The target was a DUF4314 domain-containing protein from a Deltaproteobacteria bacterium.

Target sequence: MTIDTTKRGLRCRAKKTLRAHEATIEADTQGTVVHEVDNLDRRMILVKWDNDASLYVFPEEIEIVGDE

Starting nanobody binder, numbered sequentially along the chain: QVQLVETGGGLVQAGGSLRLSCAASGNLDYFMLIGWFRQAPGKQRELVAAIDDSDSTRYADSVKGRFTISRDNTKGSVYLQMNSLKPEDTAVYYCAAVSRRVSEENSKYWGRGTQVTVSS

Computed backbone of the complex, before any changes:
Amino acid sequence: MTIDTTKRGLRCRAKKTLRAHEATIEADTQGTVVHEVDNLDRRMILVKWDNDASLYVFPEEIEIVGDE
Amino acid sequence: QVQLVETGGGLVQAGGSLRLSCAASGNLDYFMLIGWFRQAPGKQRELVAAIDDSDSTRYADSVKGRFTISRDNTKGSVYLQMNSLKPEDTAVYYCAAVSRRVSEENSKYWGRGTQVTVSS
């Protein structure tokens, strides 16, 4: 497993509500990219959300803030 | 504590079918990815199939059209239906799951494996 930090620090926004054990990130919540990894042939992005939760997401579940 | 338990392995003749099950302790909604790897003696472990929490699936080229991954959230289980089995499918099959939440060492979980043997 290779951790990719090239996008660390980018701001992003959730494109949909994301649910995990004892954490929910509602659509449009913003966060900061921490790193990316590949698992089971899928790219995943760790985001520290502004509500202080950290969750992995797929790239299609977020958008980078600042291009809108 | 997450545990993954594989069942359904065994001996089958070429052309036959098997269904592997992976039972997870806890809620399947906690995993963003669940999948199957296999490892034959002397070979590298390879991804066979994976399913995400939106039911999107992926397959190794060597199994496309023959294997189907699915899940049943009410039973907490993920299945691998393996049809048209070939001797080349002989391997130990492992269930693996990836959580959306980070704990330092436990975002990815592995089962113990189940042997599948396909005789010619």

All structures and binding outcomes were computed rather than measured.

The first design changed Y to D at binder position 30, in CDR1, where tyrosine lay against target A20 and H21. The predicted complex was about as tight as the starting one, so the starting design remained the current lead. Aspartate hydrogen-bonded to the backbone and side chain of target H21, perhaps offsetting the lost ring.

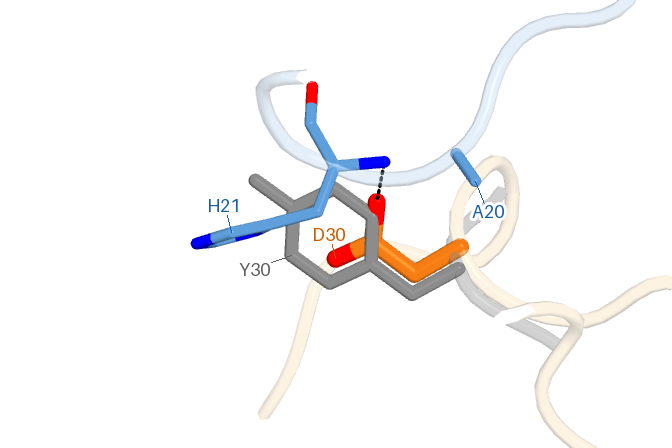
Y to D at position 30 near target A20 and H21, with the old side chain gray, the new one orange and target residues blue. Each close-up shows one of several predicted models, with close polar atoms joined by dashes; the text follows the consensus of the predictions, so the two can differ.

The next design changed S to A at position 54, in CDR2, where serine grazed target K16. Compared with the current lead, it produced equivalent predicted binding and was set aside. Alanine made no lasting contact, suggesting that the hydroxyl had contributed little.

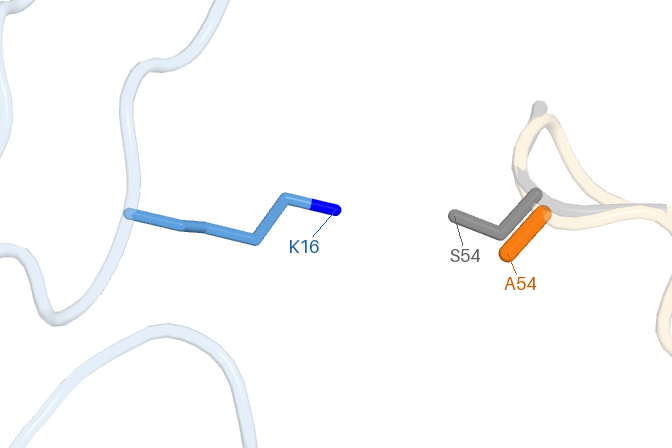
S to A at binder position 54, with target K16.

Four mutations came together: M to I at position 32, L to M at 33, V to L at 98 and R to L at 100. The old hydrophobic residues covered a target patch including L40, M44 and F58, while arginine bonded to target Y56 and E61. Binding was predicted to be severely compromised. No reliable binding arrangement emerged, and no single mutation could be blamed.

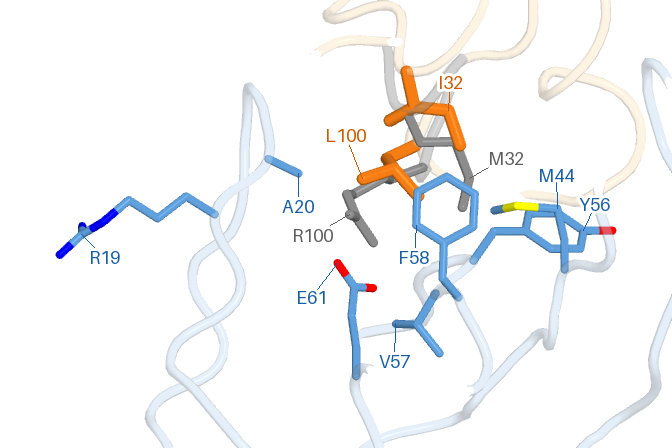
R to L at position 100 and M to I at 32, with target M44, Y56, F58 and E61.

M to H at position 32 replaced a CDR1 methionine nestled against target M44, Y56, V57 and F58. The prediction flagged a large affinity loss. Histidine retained only target M44 and F58, probably because a rigid, polar ring fitted this hydrophobic surface less well than a flexible chain.

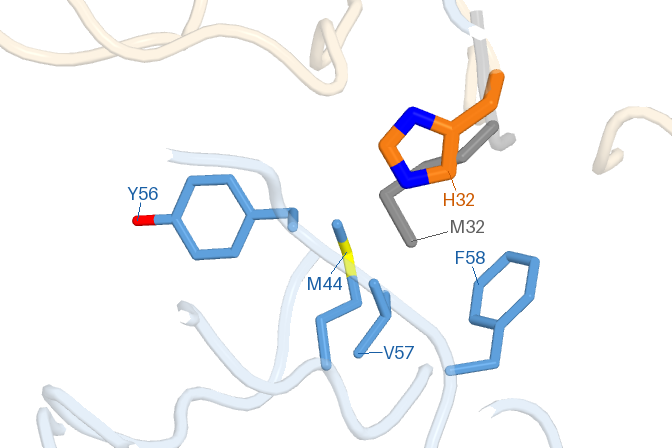
M to H at position 32, with target M44, Y56, V57 and F58.

V to S at position 98 altered a CDR3 residue touching target N39 and M44. The complex was predicted to be far looser than with the current lead. The binder could not be placed with confidence; smaller, polar serine plausibly removed needed hydrophobic packing.

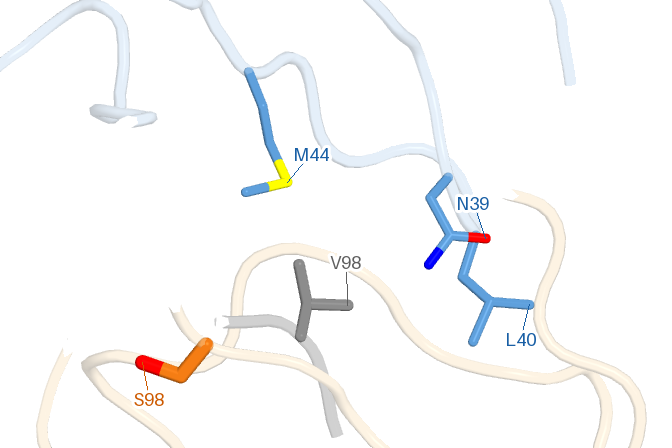
V to S at position 98, with target N39, L40 and M44.

Another design combined I to M at position 34, D to L at 53, R to M at 100 and R to N at 101. In that order, the old residues brushed target L40, sat near like-charged E61, bonded to Y56 and E61, and touched A20. The combination produced much looser predicted binding. Its geometry was uncertain, and the individual effects could not be separated.

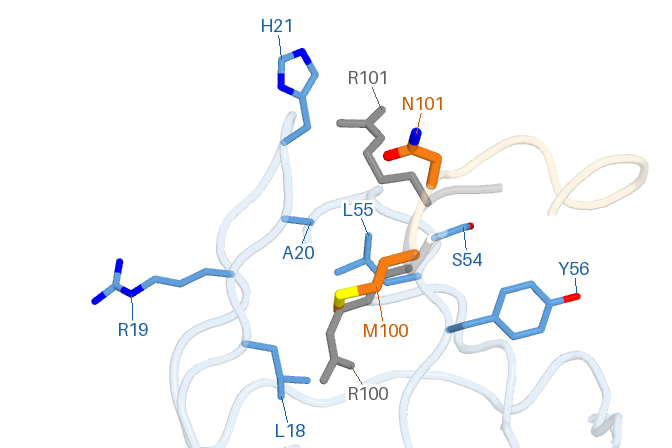
R to M at position 100 and R to N at 101, with target A20, H21 and Y56.

S to G at binder position 54 removed the side chain that skimmed target K16. Binding was expected to be essentially untouched, and the current lead stayed. Glycine had no stable target contact, again suggesting that serine added little.

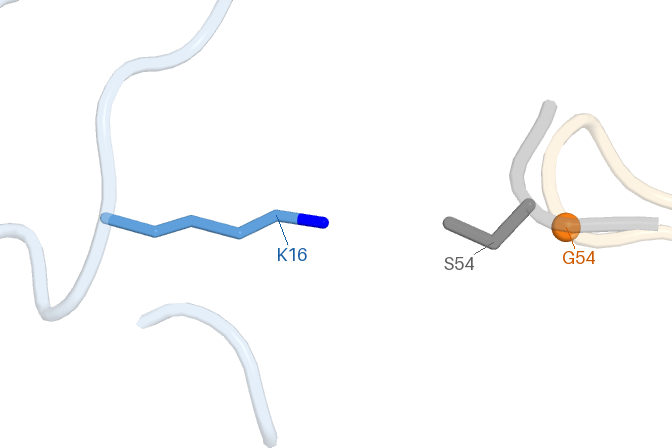
S to G at binder position 54, with target K16.

R to K at position 100 replaced the CDR3 arginine that hydrogen-bonded to the target Y56 backbone and formed a salt bridge with E61. A large affinity loss was flagged as likely. No dependable complex emerged. Positive charge alone was apparently insufficient, perhaps because lysine lacked the reach and forked hydrogen-bonding tip of arginine.

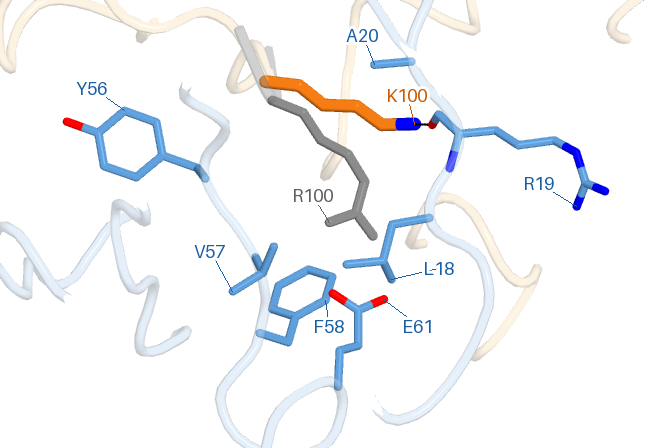
R to K at position 100, with target Y56, F58 and E61.

R to Y at position 100 put an aromatic ring in place of the same links to target Y56 and E61. The modelled complex was far looser than with the current lead. Its arrangement was unresolved, but neutral tyrosine could not have supplied the salt bridge.

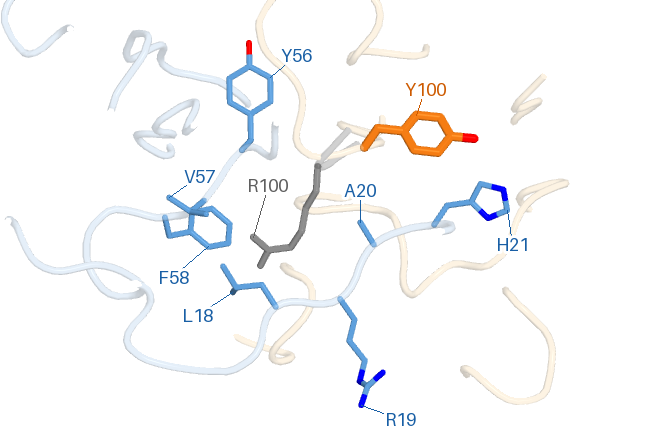
R to Y at position 100, overlaid on the earlier design's pose, with target A20, Y56 and F58.

The next design combined Y to F at position 30, L to Y at 33, A to V at 50 and R to Q at 58. The old residues touched, respectively, target A20 and H21; N39, L40, R42 and F58; L40; and R42. Together the mutations produced looser predicted binding. Binder Y33 gained hydrogen bonds to the backbone of target N39 and L40, and binder Q58 bonded to target R42. However, position 50 lost target L40, and binder K108 lost its bond to target N39. These losses may have outweighed the gains, though no mutation was isolated.

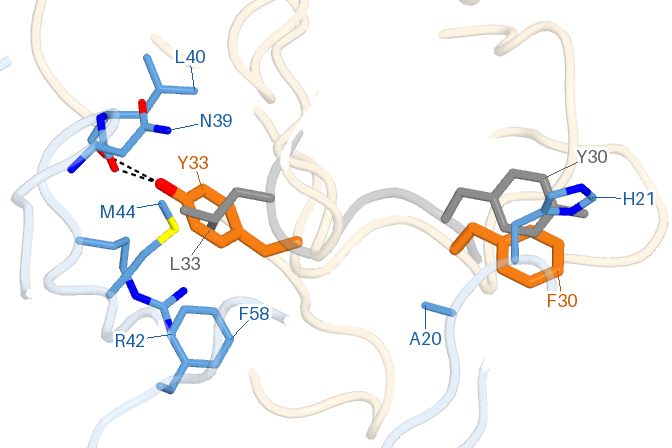
L to Y at position 33 and Y to F at 30, with target A20, H21, N39, L40, R42 and F58.

L to P at position 33 changed the CDR1 leucine resting on target N39, L40, R42 and F58. Binding was expected to be badly compromised. No trustworthy placement was found; proline may have both reduced packing and distorted the loop.

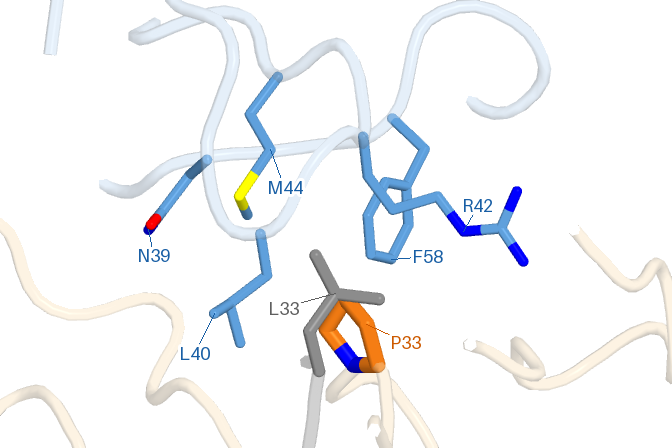
L to P at position 33, with target N39, L40, R42 and F58.

K to R at position 108 exchanged a CDR3 lysine that touched and hydrogen-bonded to target N39. The prediction flagged an affinity gain, and this design became the current lead. Arginine kept those interactions and also reached target L40, suggesting a benefit from its longer, broader side chain.

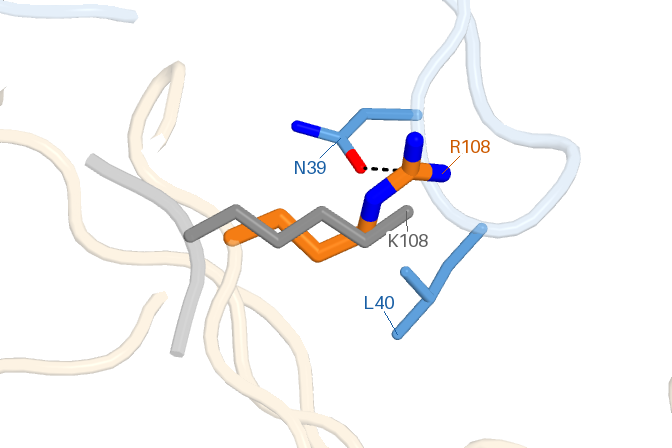
K to R at position 108, with target N39 and L40.

On that background, R to I at position 100 replaced the partner of target Y56 and E61. The predicted complex was far looser than with the current lead. Isoleucine made no persistent contact, binder L33 lost target L40 and F58, and binder V102 lost target L46. Arginine therefore seemed to help seat other parts of the interface.

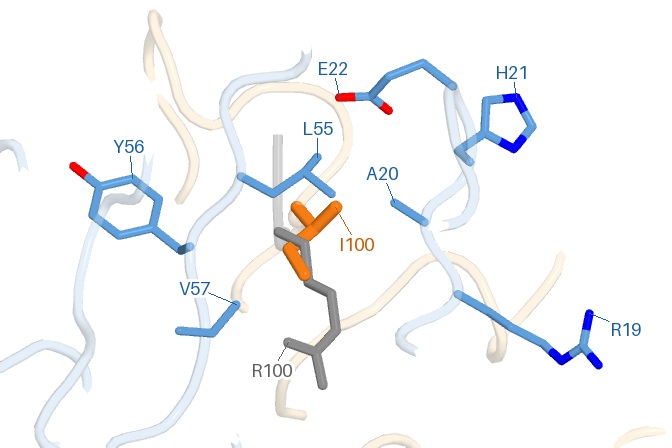
R to I at position 100, with target A20, L55 and Y56.

V to P at position 102 altered a CDR3 residue lying on target L46. It produced tighter predicted binding and joined R108 in the current lead. Proline touched target L46 and S54, while binder R101 gained a hydrogen bond to the target H21 backbone. The ring may have held the loop in a favorable shape.

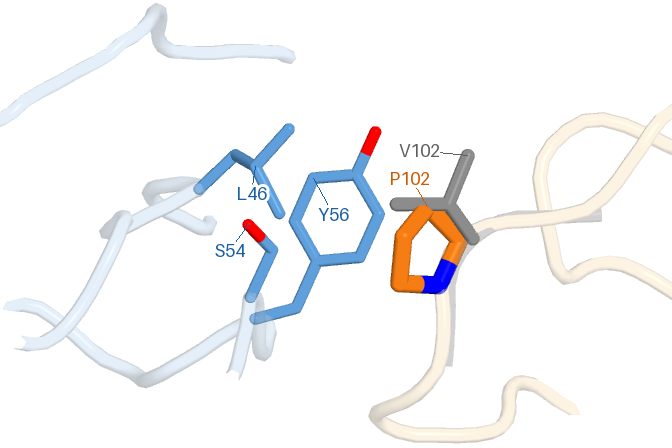
V to P at position 102, with target L46, S54 and Y56.

R to D at position 100 reversed the charge of a residue now touching target L55 as well as Y56 and E61. Binding was predicted to suffer greatly. The binder found no convincing placement; short, acidic aspartate probably lost the side-chain bonds and may have repelled target E61.

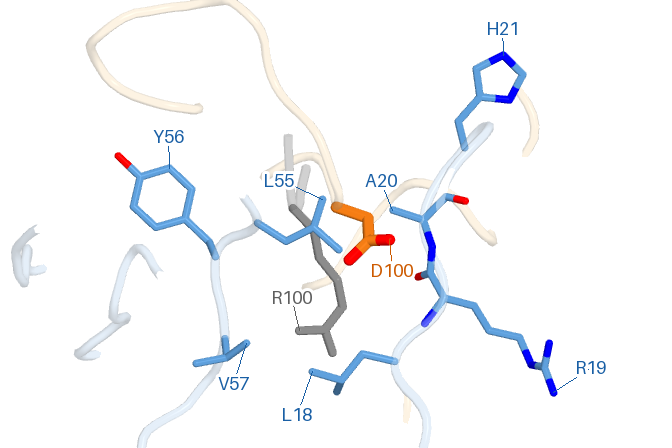
R to D at position 100, overlaid on the earlier design's pose, with target A20, L55 and Y56.

Another design joined Y to F at position 30, L to G at 33, R to V at 100 and R to L at 108. The old residues contacted, respectively, target A20 and H21; L40 and R42; L55, Y56 and E61; and N39 and L40. The prediction flagged a large affinity loss. New contacts could not be assigned. Losing binder R100 was a plausible cause, though the other mutations may have contributed.

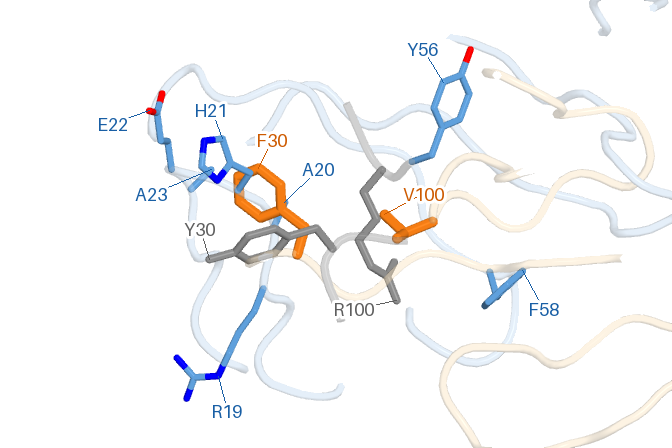
R to V at position 100 and Y to F at 30, overlaid on the earlier design's pose, with target A20, H21 and Y56.

The next design combined L to I at position 28, Y to D at 30, I to M at 34 and S to Y at 54. Positions 28 and 34 had no consistent target contact, the tyrosine lay on target A20 and H21, and the serine grazed target K16. The predicted complex was tighter, making this the current lead. Binder Y54 hydrogen-bonded to target K16 and E61 and leaned on F58. Binder D30 touched target A20 and bonded to the H21 backbone, binder M34 brushed target L40, and binder I28 stayed unengaged. The new tyrosine offered a plausible explanation, reaching where smaller residues had not, but it was never tested alone.

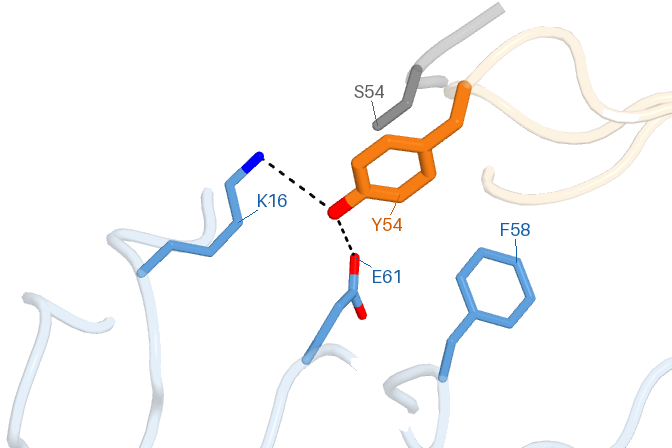
S to Y at binder position 54, with target K16, F58 and E61.

This design was the best overall, with far tighter predicted binding than the start. It carried I28, D30, M34, Y54, P102 and R108.

Final sequence: QVQLVETGGGLVQAGGSLRLSCAASGNIDDFMLMGWFRQAPGKQRELVAAIDDYDSTRYADSVKGRFTISRDNTKGSVYLQMNSLKPEDTAVYYCAAVSRRPSEENSRYWGRGTQVTVSS

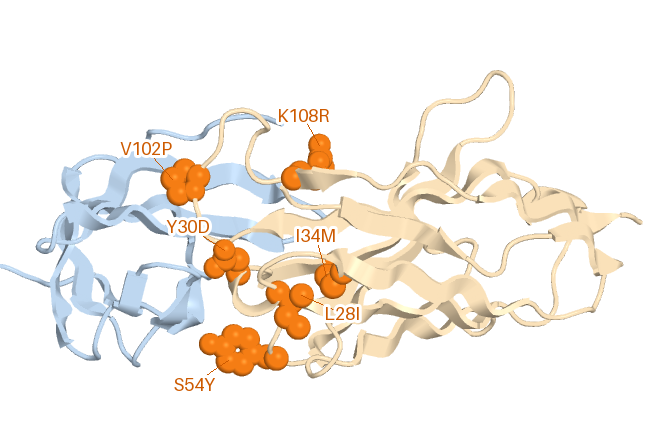
The final complex, with the target pale blue, the binder pale orange and side chains that differ from the start as orange spheres.

Above all, the predictions favored arginine at binder position 100, linking the target Y56 backbone and E61. They also favored hydrophobic M32, L33 and V98 on the binder, covering the target surface around L40, M44 and F58. Around this core, they preferred arginine at binder position 108 beside target N39 and proline at 102 against target L46. Binder position 30 accepted tyrosine or aspartate, while 54 tolerated small residues and possibly benefited from tyrosine. The changes to avoid were histidine at 32, proline at 33, serine at 98 and every tested replacement of R100, even lysine.